User: What surface does this nanobody cover on its target, a PIN domain-containing protein from Bacteroidota?

Target: MGLTAGLLDKTVFLDTAPLIYFIEGHSIYQDPLFELFKANDEGKLRFATSTLTLLEVLVQPMRLNRSDLVDKYEQILTSSPHLDIYDIDFRIARRAAQLRAKYNLKTPDALQIATCVERKSDVFLTNDVDLKKVTEVAVLTLKEIIDKGPL

Starting nanobody: QVQLVESGGGLVQTGGSLRLSCAASGRTFFLFAMGWFRQAPGKEREFVSSIRLDSGSTFYANSVKGRFTISRDNAKNTVYLQMNSLKAEDTAVYYCAAAPGLRPYYSSESDYFYWGQGTQVTVSS

The predicted pose of the binder on its target:
């Protein structure tokens, strides 16, 4: 049973690292991420993320004058028909404060998870195993997609 | 969200040349590569050639190296396959494909999200 089969018809909230690894490649995670993003492109599952992801993915390409990557990231985040990107509003900021207080999360992590929870995404996908301690939403790590993904 | 249309196929004699074109439309801005595959009757679809759209770097199957040249025109969102010294073994339906992320060689079908309908190339003696 592949990773994508367990996520059909669900909304997967993307933390920053999964998006970077898909676009820029990753020696370990690139194949399972390609499968996931292909399923999304075909409409078999949806993505969500926040405008914090936009901030985080653009910094390094801008520093390196990689306008090709800047344009790729912006197009994916703003124009993908099966991806919703959410502003961080008052409700999300308040929820992030609660999560920070409860789990001692760093502010970026708390904002991402708060957006995921407030916008009712089914799964939070991240490279940070420490975030598995959060119980308000199912947290899936990239390590888990390798351990469960094969074939 | 990306449509690919091949053209330029047809009948040509052994030793001849053809130039295939593949025009991409839709959400092409974030494509990283395009490539060509072919399928002869009764055989599996096989890799022919690929090109990075940002750098122009190319990769070729051994069976076509030295005879086929892939190129791009980013202004037209089009890639070309110049096929020279054609052999009977080159007879196949040729498919264009496009990929949105970085891959090492773009030589596997699983590297590509989008596919064209194909164009027939027939090489006769």
């Amino acid at each position: 049973m592949g990773l994508t089969a367990g996520l059909l018809d669900k909304t997967v909230f993307l933390d920053t690292a999964p998006l970077i690894y898909f676009i820029e490649g990753h020696s370990i995670y690139q194949d399972p991420l390609f499968e996931l993003f292909k399923a999304n492109d075909e409409g078999k599952l949806r993505f969500a993320t926040s405008t914090l992801t936009l901030l985080e993915v653009l910094v390094q390409p801008m520093r390196l004058n990689r306008s090709d990557l800047v344009d790729k990231y912006e197009q994916i985040l703003t124009s993908s028909p099966h991806l919703d990107i959410y502003d961080i509003d008052f409700r999300i900021a308040r929820r992030a404060a609660q999560l920070r207080a409860k789990y001692n999360l760093k502010t970026p992590d708390a904002l991402q998870i708060a957006t995921c929870v407030e916008r009712k995404s089914d799964v939070f996908l991240t490279n940070d195993v420490d975030l598995k301690k959060v119980t308000e939403v199912a947290v899936l790590t990239l390590k888990e997609i390798i351990d469960k993904g094969p074939l | 969200q990306v449509q690919l249309v091949e053209s330029g196929g047809g009948l040509v004699q052994t030793g001849g040349s053809l130039r295939l074109s593949c025009a991409a439309s839709g959400r092409t801005f974030f494509l990283f590569a395009m490539g060509w595959f072919r399928q002869a009757p009764g055989k599996e679809r096989e890799f022919v050639s690929s090109i990075r759209l940002d750098s122009g770097s190319t990769f070729y199957a051994n069976s076509v190296k030295g005879r086929f040249t892939i190129s791009r025109d980013n202004a037209k969102n089009t890639v070309y396959l110049q096929m020279n010294s054609l052999k009977a073994e080159d007879t196949a339906v040729y498919y264009c494909a496009a990929a949105p992320g970085l891959r090492p060689y773009y030589s596997s079908e699983s590297d590509y999200f989008y596919w064209g309908q194909g164009t027939q190339v027939t090489v006769s003696s």

Advisor: It covers a mostly helical patch where the target's hydrophobic Phe22, Ile23, Phe34, Phe37 and Ile76 lie among charged residues such as Asp41 and Lys72, reaching it mainly through CDR1 and CDR3. Numbering is sequential along each chain, not by an antibody scheme. All structures and binding effects here are computed, not measured.

User: What does the first round's swap, L31P in CDR1, do?

Advisor: It is predicted to diminish binding sharply. The binder's Leu31 makes a backbone hydrogen bond to the target's Lys72, whereas the proline variant has no reliable pose. Proline's ring may distort this stretch of backbone.

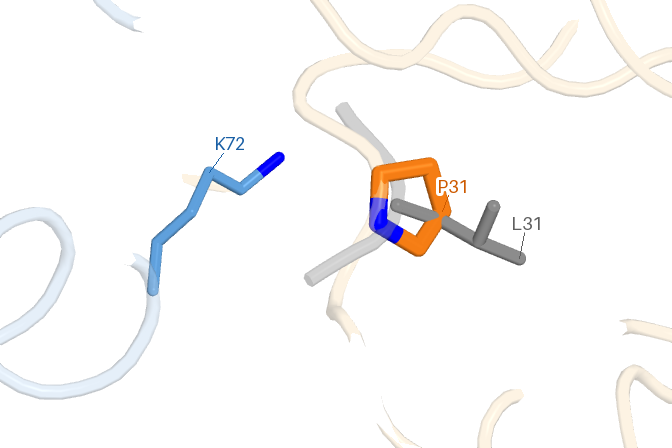
L31P beside the target's Lys72, with the old side chain gray, the new one orange and target residues blue. These views use one predicted model apiece and draw its polar contacts as dashes; a bond that most other predictions lack is treated as absent in the text.

User: And R103L in CDR3?

Advisor: The complex is predicted to be greatly destabilized. Arg103 only grazes the target's Gln30 and Phe34, yet leucine leaves the placement uncertain. Losing a positive charge near the target's Asp31 may matter.

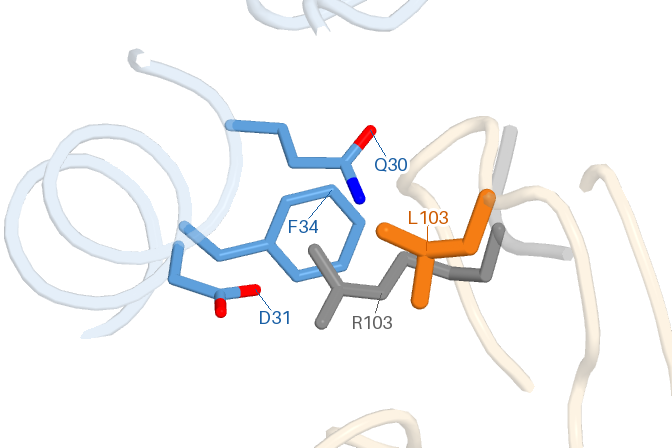
R103L, laid onto the earlier pose, with the target's Gln30, Asp31 and Phe34.

User: What about L31I?

Advisor: This is predicted to boost binding, and it becomes the current lead. Ile31 keeps the backbone bond to the target's Lys72. Nearby, the binder's Arg27 trades a hydrogen bond to the target's Ser79 backbone for a salt bridge with Asp41, while its Phe29 gains contact with Ile76 and its Phe30 with Phe22. Isoleucine's branching may subtly reposition CDR1.

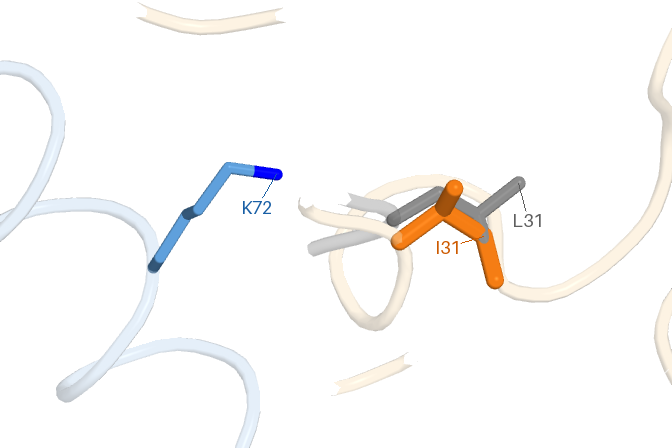
L31I beside the target's Lys72.

User: How does F32Y, in CDR1, compare with the current lead?

Advisor: It is predicted to destabilize the complex severely. Phe32 rests against the target's Ile23, Leu69 and Lys72, but tyrosine keeps only Lys72. Its hydroxyl probably suits those hydrophobic neighbours poorly.

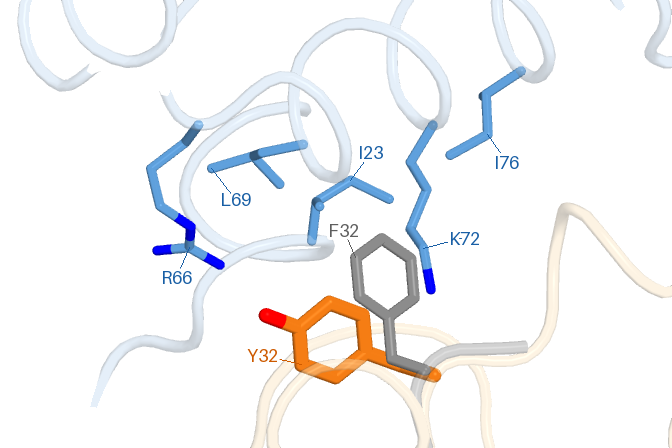
F32Y among the target's Ile23, Leu69, Lys72 and Ile76.

User: What happens with R103N?

Advisor: Binding is predicted to diminish steeply. In the current lead, Arg103 lies against the target's Gln30 and Phe34 and forms a salt bridge with Asp31; asparagine yields no dependable pose. Like leucine, it is shorter and neutral, suggesting that reach and charge matter here.

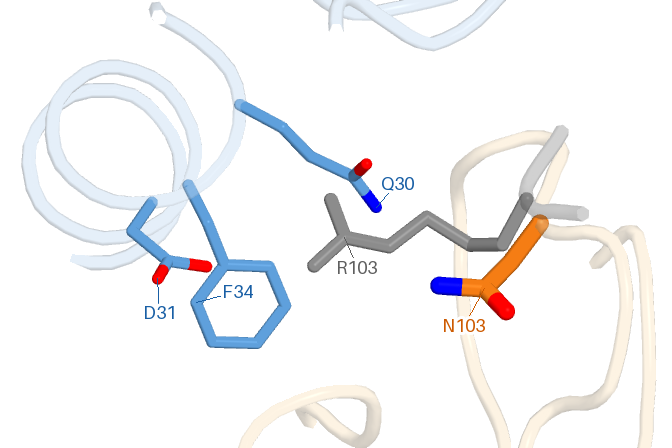
R103N near the target's Gln30, Asp31 and Phe34.

User: Suppose D54L in CDR2 comes with G101S and F113D in CDR3?

Advisor: Together they are predicted to destabilize the complex badly, leaving its arrangement unclear. Asp54 pairs with the target's Arg66, though close to the like-charged Asp68, and Gly101 skims Phe22, Ile23 and Phe34. Phe113 nestles among the target's Phe22, Phe34, Phe37 and Lys38, its backbone hydrogen-bonding to Lys38. Aspartate seems ill suited to that aromatic cluster, but no swap can be singled out.

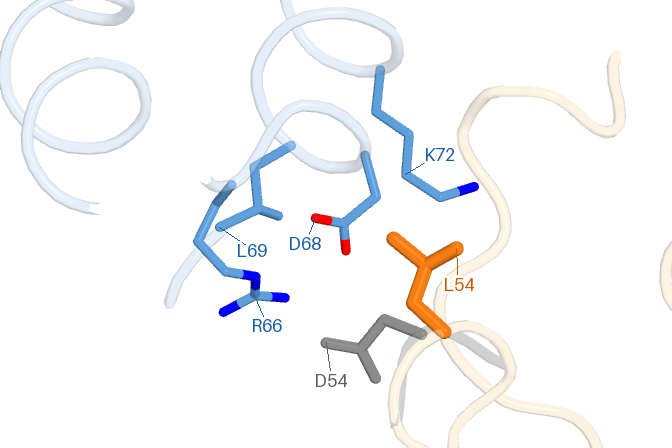
D54L, laid onto the earlier pose, with the target's Arg66 and Asp68.

User: And F113Y alone?

Advisor: That is predicted to diminish binding drastically. Phe113's contacts with the target's three phenylalanines and Lys38 give way to an uncertain pose. The site may have neither room nor a partner for the added hydroxyl.

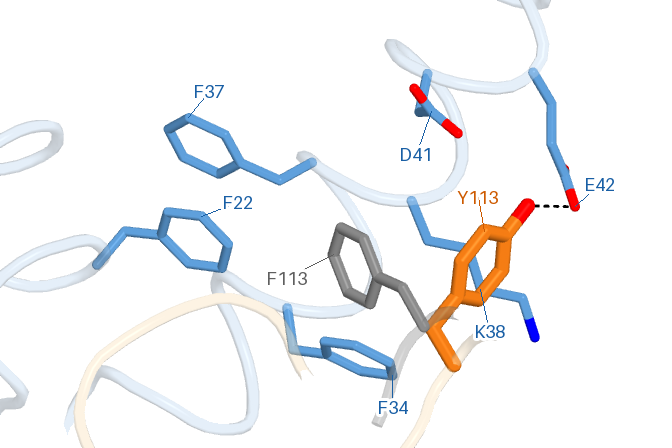
F113Y by the target's Phe22, Phe34, Phe37, Lys38 and Asp41.

User: What does G101P do?

Advisor: Proline here is predicted to destabilize the complex greatly. Gly101 just brushes the target's Phe22, Ile23 and Phe34, and the variant cannot be placed reliably. Following the binder's Pro100, a second proline may overly constrain CDR3.

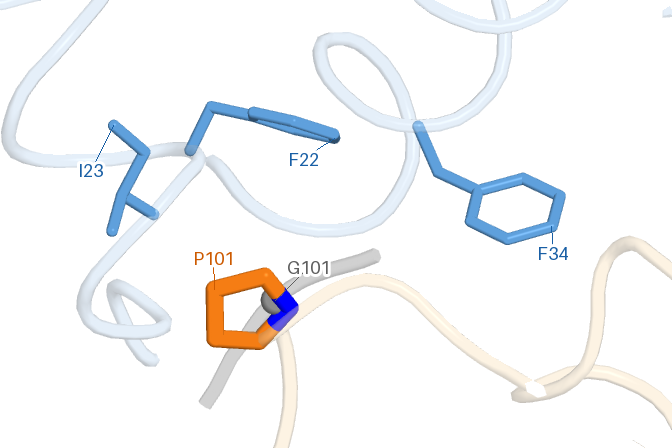
G101P near the target's Phe22, Ile23 and Phe34.

User: How about F29L and F32E in CDR1, plus Y114K in CDR3?

Advisor: The trio is predicted to diminish binding sharply, and no trustworthy pose emerges. Phe29 lies along the target's Gln75, Ile76 and Ser79, with a backbone bond to Lys72. Phe32 covers the target's Ile23, Leu69 and Lys72, and Tyr114 touches and hydrogen-bonds to Asp41. Removing three rings at once plausibly sacrifices too much packing.

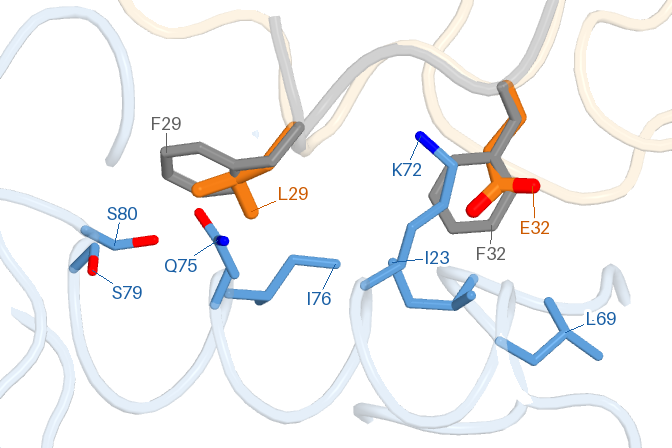
F29L and F32E, laid onto the earlier pose, with the target's Ile23, Leu69, Lys72, Gln75 and Ile76.

User: And F29T and F32I with S110I in CDR3?

Advisor: Combined, they are predicted to destabilize the complex severely, with its geometry left in doubt. The same two CDR1 rings give way to smaller, branched side chains, which may not span the surface around the target's Lys72 and Ile76. Ser110 hardly meets the target's Phe34, and its swap's share is unknown.

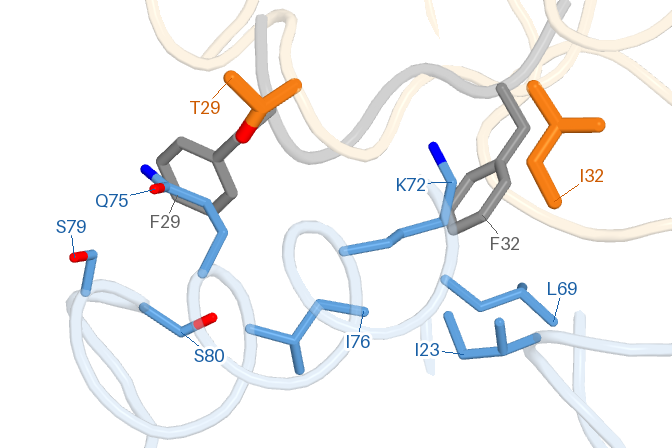
F29T and F32I with the target's Ile23, Leu69, Lys72, Gln75 and Ile76.

User: What comes of F29W?

Advisor: Tryptophan is predicted to stabilize the complex, so this becomes the current lead, retaining Ile31. Trp29 keeps the backbone bond to the target's Lys72 and the contacts with Gln75, Ile76 and Ser79, while the binder's Asp54 loses its salt bridge to Arg66. The contacts alone don't explain the gain, though the broader ring may cover that helix better.

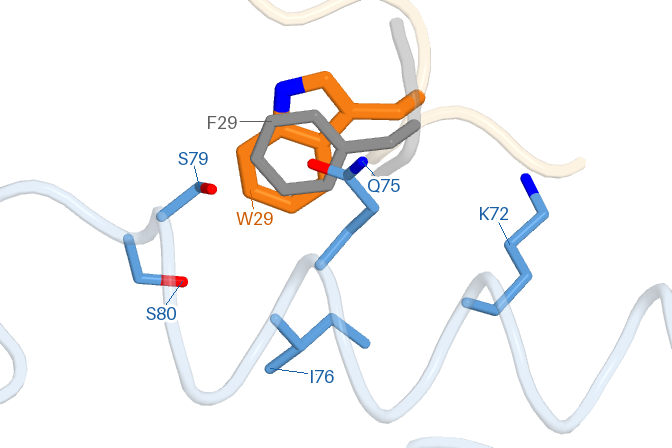
F29W along the target's Lys72, Gln75, Ile76 and Ser79.

User: What if R27K, L102F and F113L come together?

Advisor: They are predicted to diminish binding greatly, and the placement becomes unreliable. Arg27 pairs with the target's Asp41 and touches Pro81. Leu102 rests on the target's Glu24, its backbone bonding to Gln30 and to Ile23's backbone. Phe113 meets the target's aromatic cluster, Lys38 and Asp41. Disturbing any of these could be responsible.

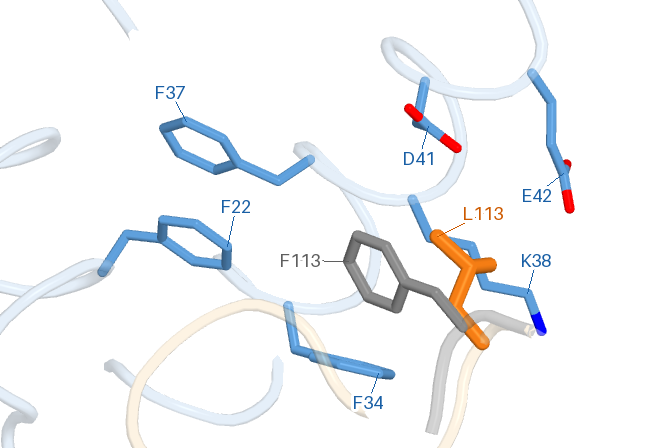
F113L with the target's Phe22, Phe34, Phe37, Lys38 and Asp41.

User: And F113L by itself?

Advisor: It too is predicted to destabilize the complex heavily, with no convincing pose replacing Phe113's contacts. This swap could thus account for the previous round, leaving R27K and L102F unresolved. With tyrosine also faring poorly, the site appears to favor a flat, wholly nonpolar ring.

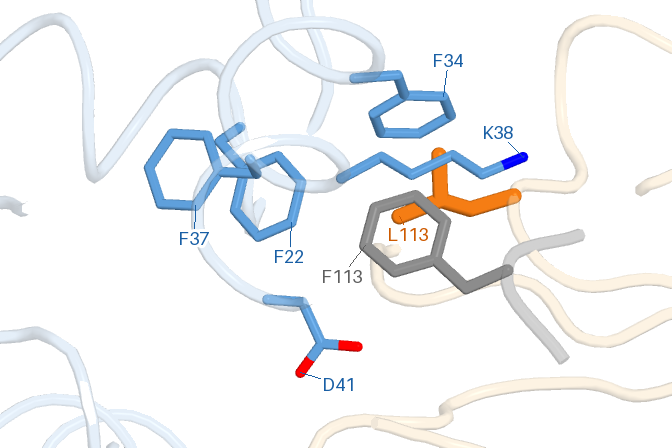
F113L alone, facing the target's Phe22, Phe34, Phe37, Lys38 and Asp41.

User: What about F32W?

Advisor: Binding is predicted to stay about the same, so the current lead keeps Phe32. That ring now touches the target's Ile23 and Lys72, and tryptophan adds Leu69 without clear benefit. Since a larger ring fits, tyrosine's trouble probably lies in its hydroxyl rather than its bulk.

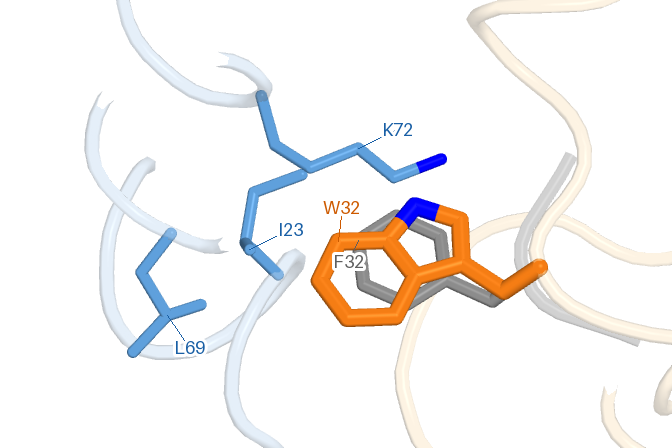
F32W against the target's Ile23, Leu69 and Lys72.

User: How do G101N, P104R and D111S fare together in CDR3?

Advisor: The set is predicted to boost binding, and all three join the current lead. Where Gly101 makes only glancing contact, Asn101 presses against the target's Phe22 and Ile23 and hydrogen-bonds to Phe22's backbone. Position 104 has no lasting target contact before or after, and position 111 still only skims Phe34. Asparagine offers a plausible explanation, but no variant isolates it.

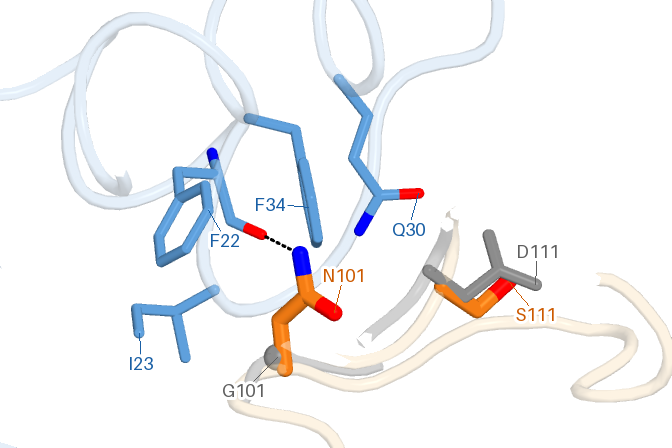
G101N and D111S with the target's Phe22, Ile23, Gln30 and Phe34.

User: And D54S?

Advisor: It is predicted to diminish binding, so Asp54 stays. In the current lead, Asp54 again forms a salt bridge with the target's Arg66, whereas serine merely grazes Asp68. The binder's Phe30 also exchanges contact with the target's Phe22 for Ser80. The charge pair seems worth more than any relief from repulsion by Asp68.

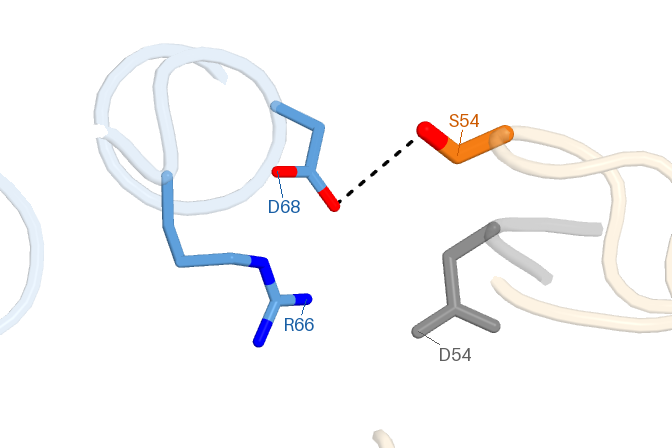
D54S near the target's Arg66 and Asp68.

User: Which design comes out best overall?

Advisor: The one carrying F29W, L31I, G101N, P104R and D111S. It is predicted to bind far better than the starting nanobody, and its interface is modelled with confidence.

Its sequence: QVQLVESGGGLVQTGGSLRLSCAASGRTWFIFAMGWFRQAPGKEREFVSSIRLDSGSTFYANSVKGRFTISRDNAKNTVYLQMNSLKAEDTAVYYCAAAPNLRRYYSSESSYFYWGQGTQVTVSS

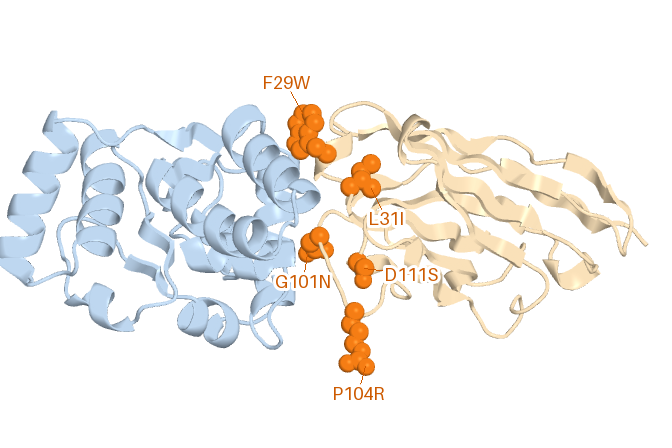
The whole final complex, target pale blue and binder pale orange, with side chains that differ from the start as orange spheres.

User: So what does this target want from a binder?

Advisor: The predictions favor aromatic rings on its hydrophobic patches. The binder's Phe113 fits the target's Phe22, Phe34 and Phe37. In CDR1, Trp29 lies along the target's Gln75, Ile76 and Ser79, Phe30 meets Phe22 and Ile76, and phenylalanine or tryptophan at 32 covers Ile23 and Lys72. Isoleucine is preferred at 31, whose backbone bonds to the target's Lys72.

Polar partners complete the modelled interface. The binder's Arg27 and Tyr114 engage the target's Asp41, its Arg103 pairs with Asp31, and its Asp54 with Arg66. Asn101, favored alongside Arg104 and Ser111, joins Leu102 in bonding to the target's backbone at Phe22 and Ile23.

The predictions argue against proline at binder positions 31 and 101, tyrosine at 32 and 113, leucine at 113, stripping several rings together, and giving up the charges at 54 and 103.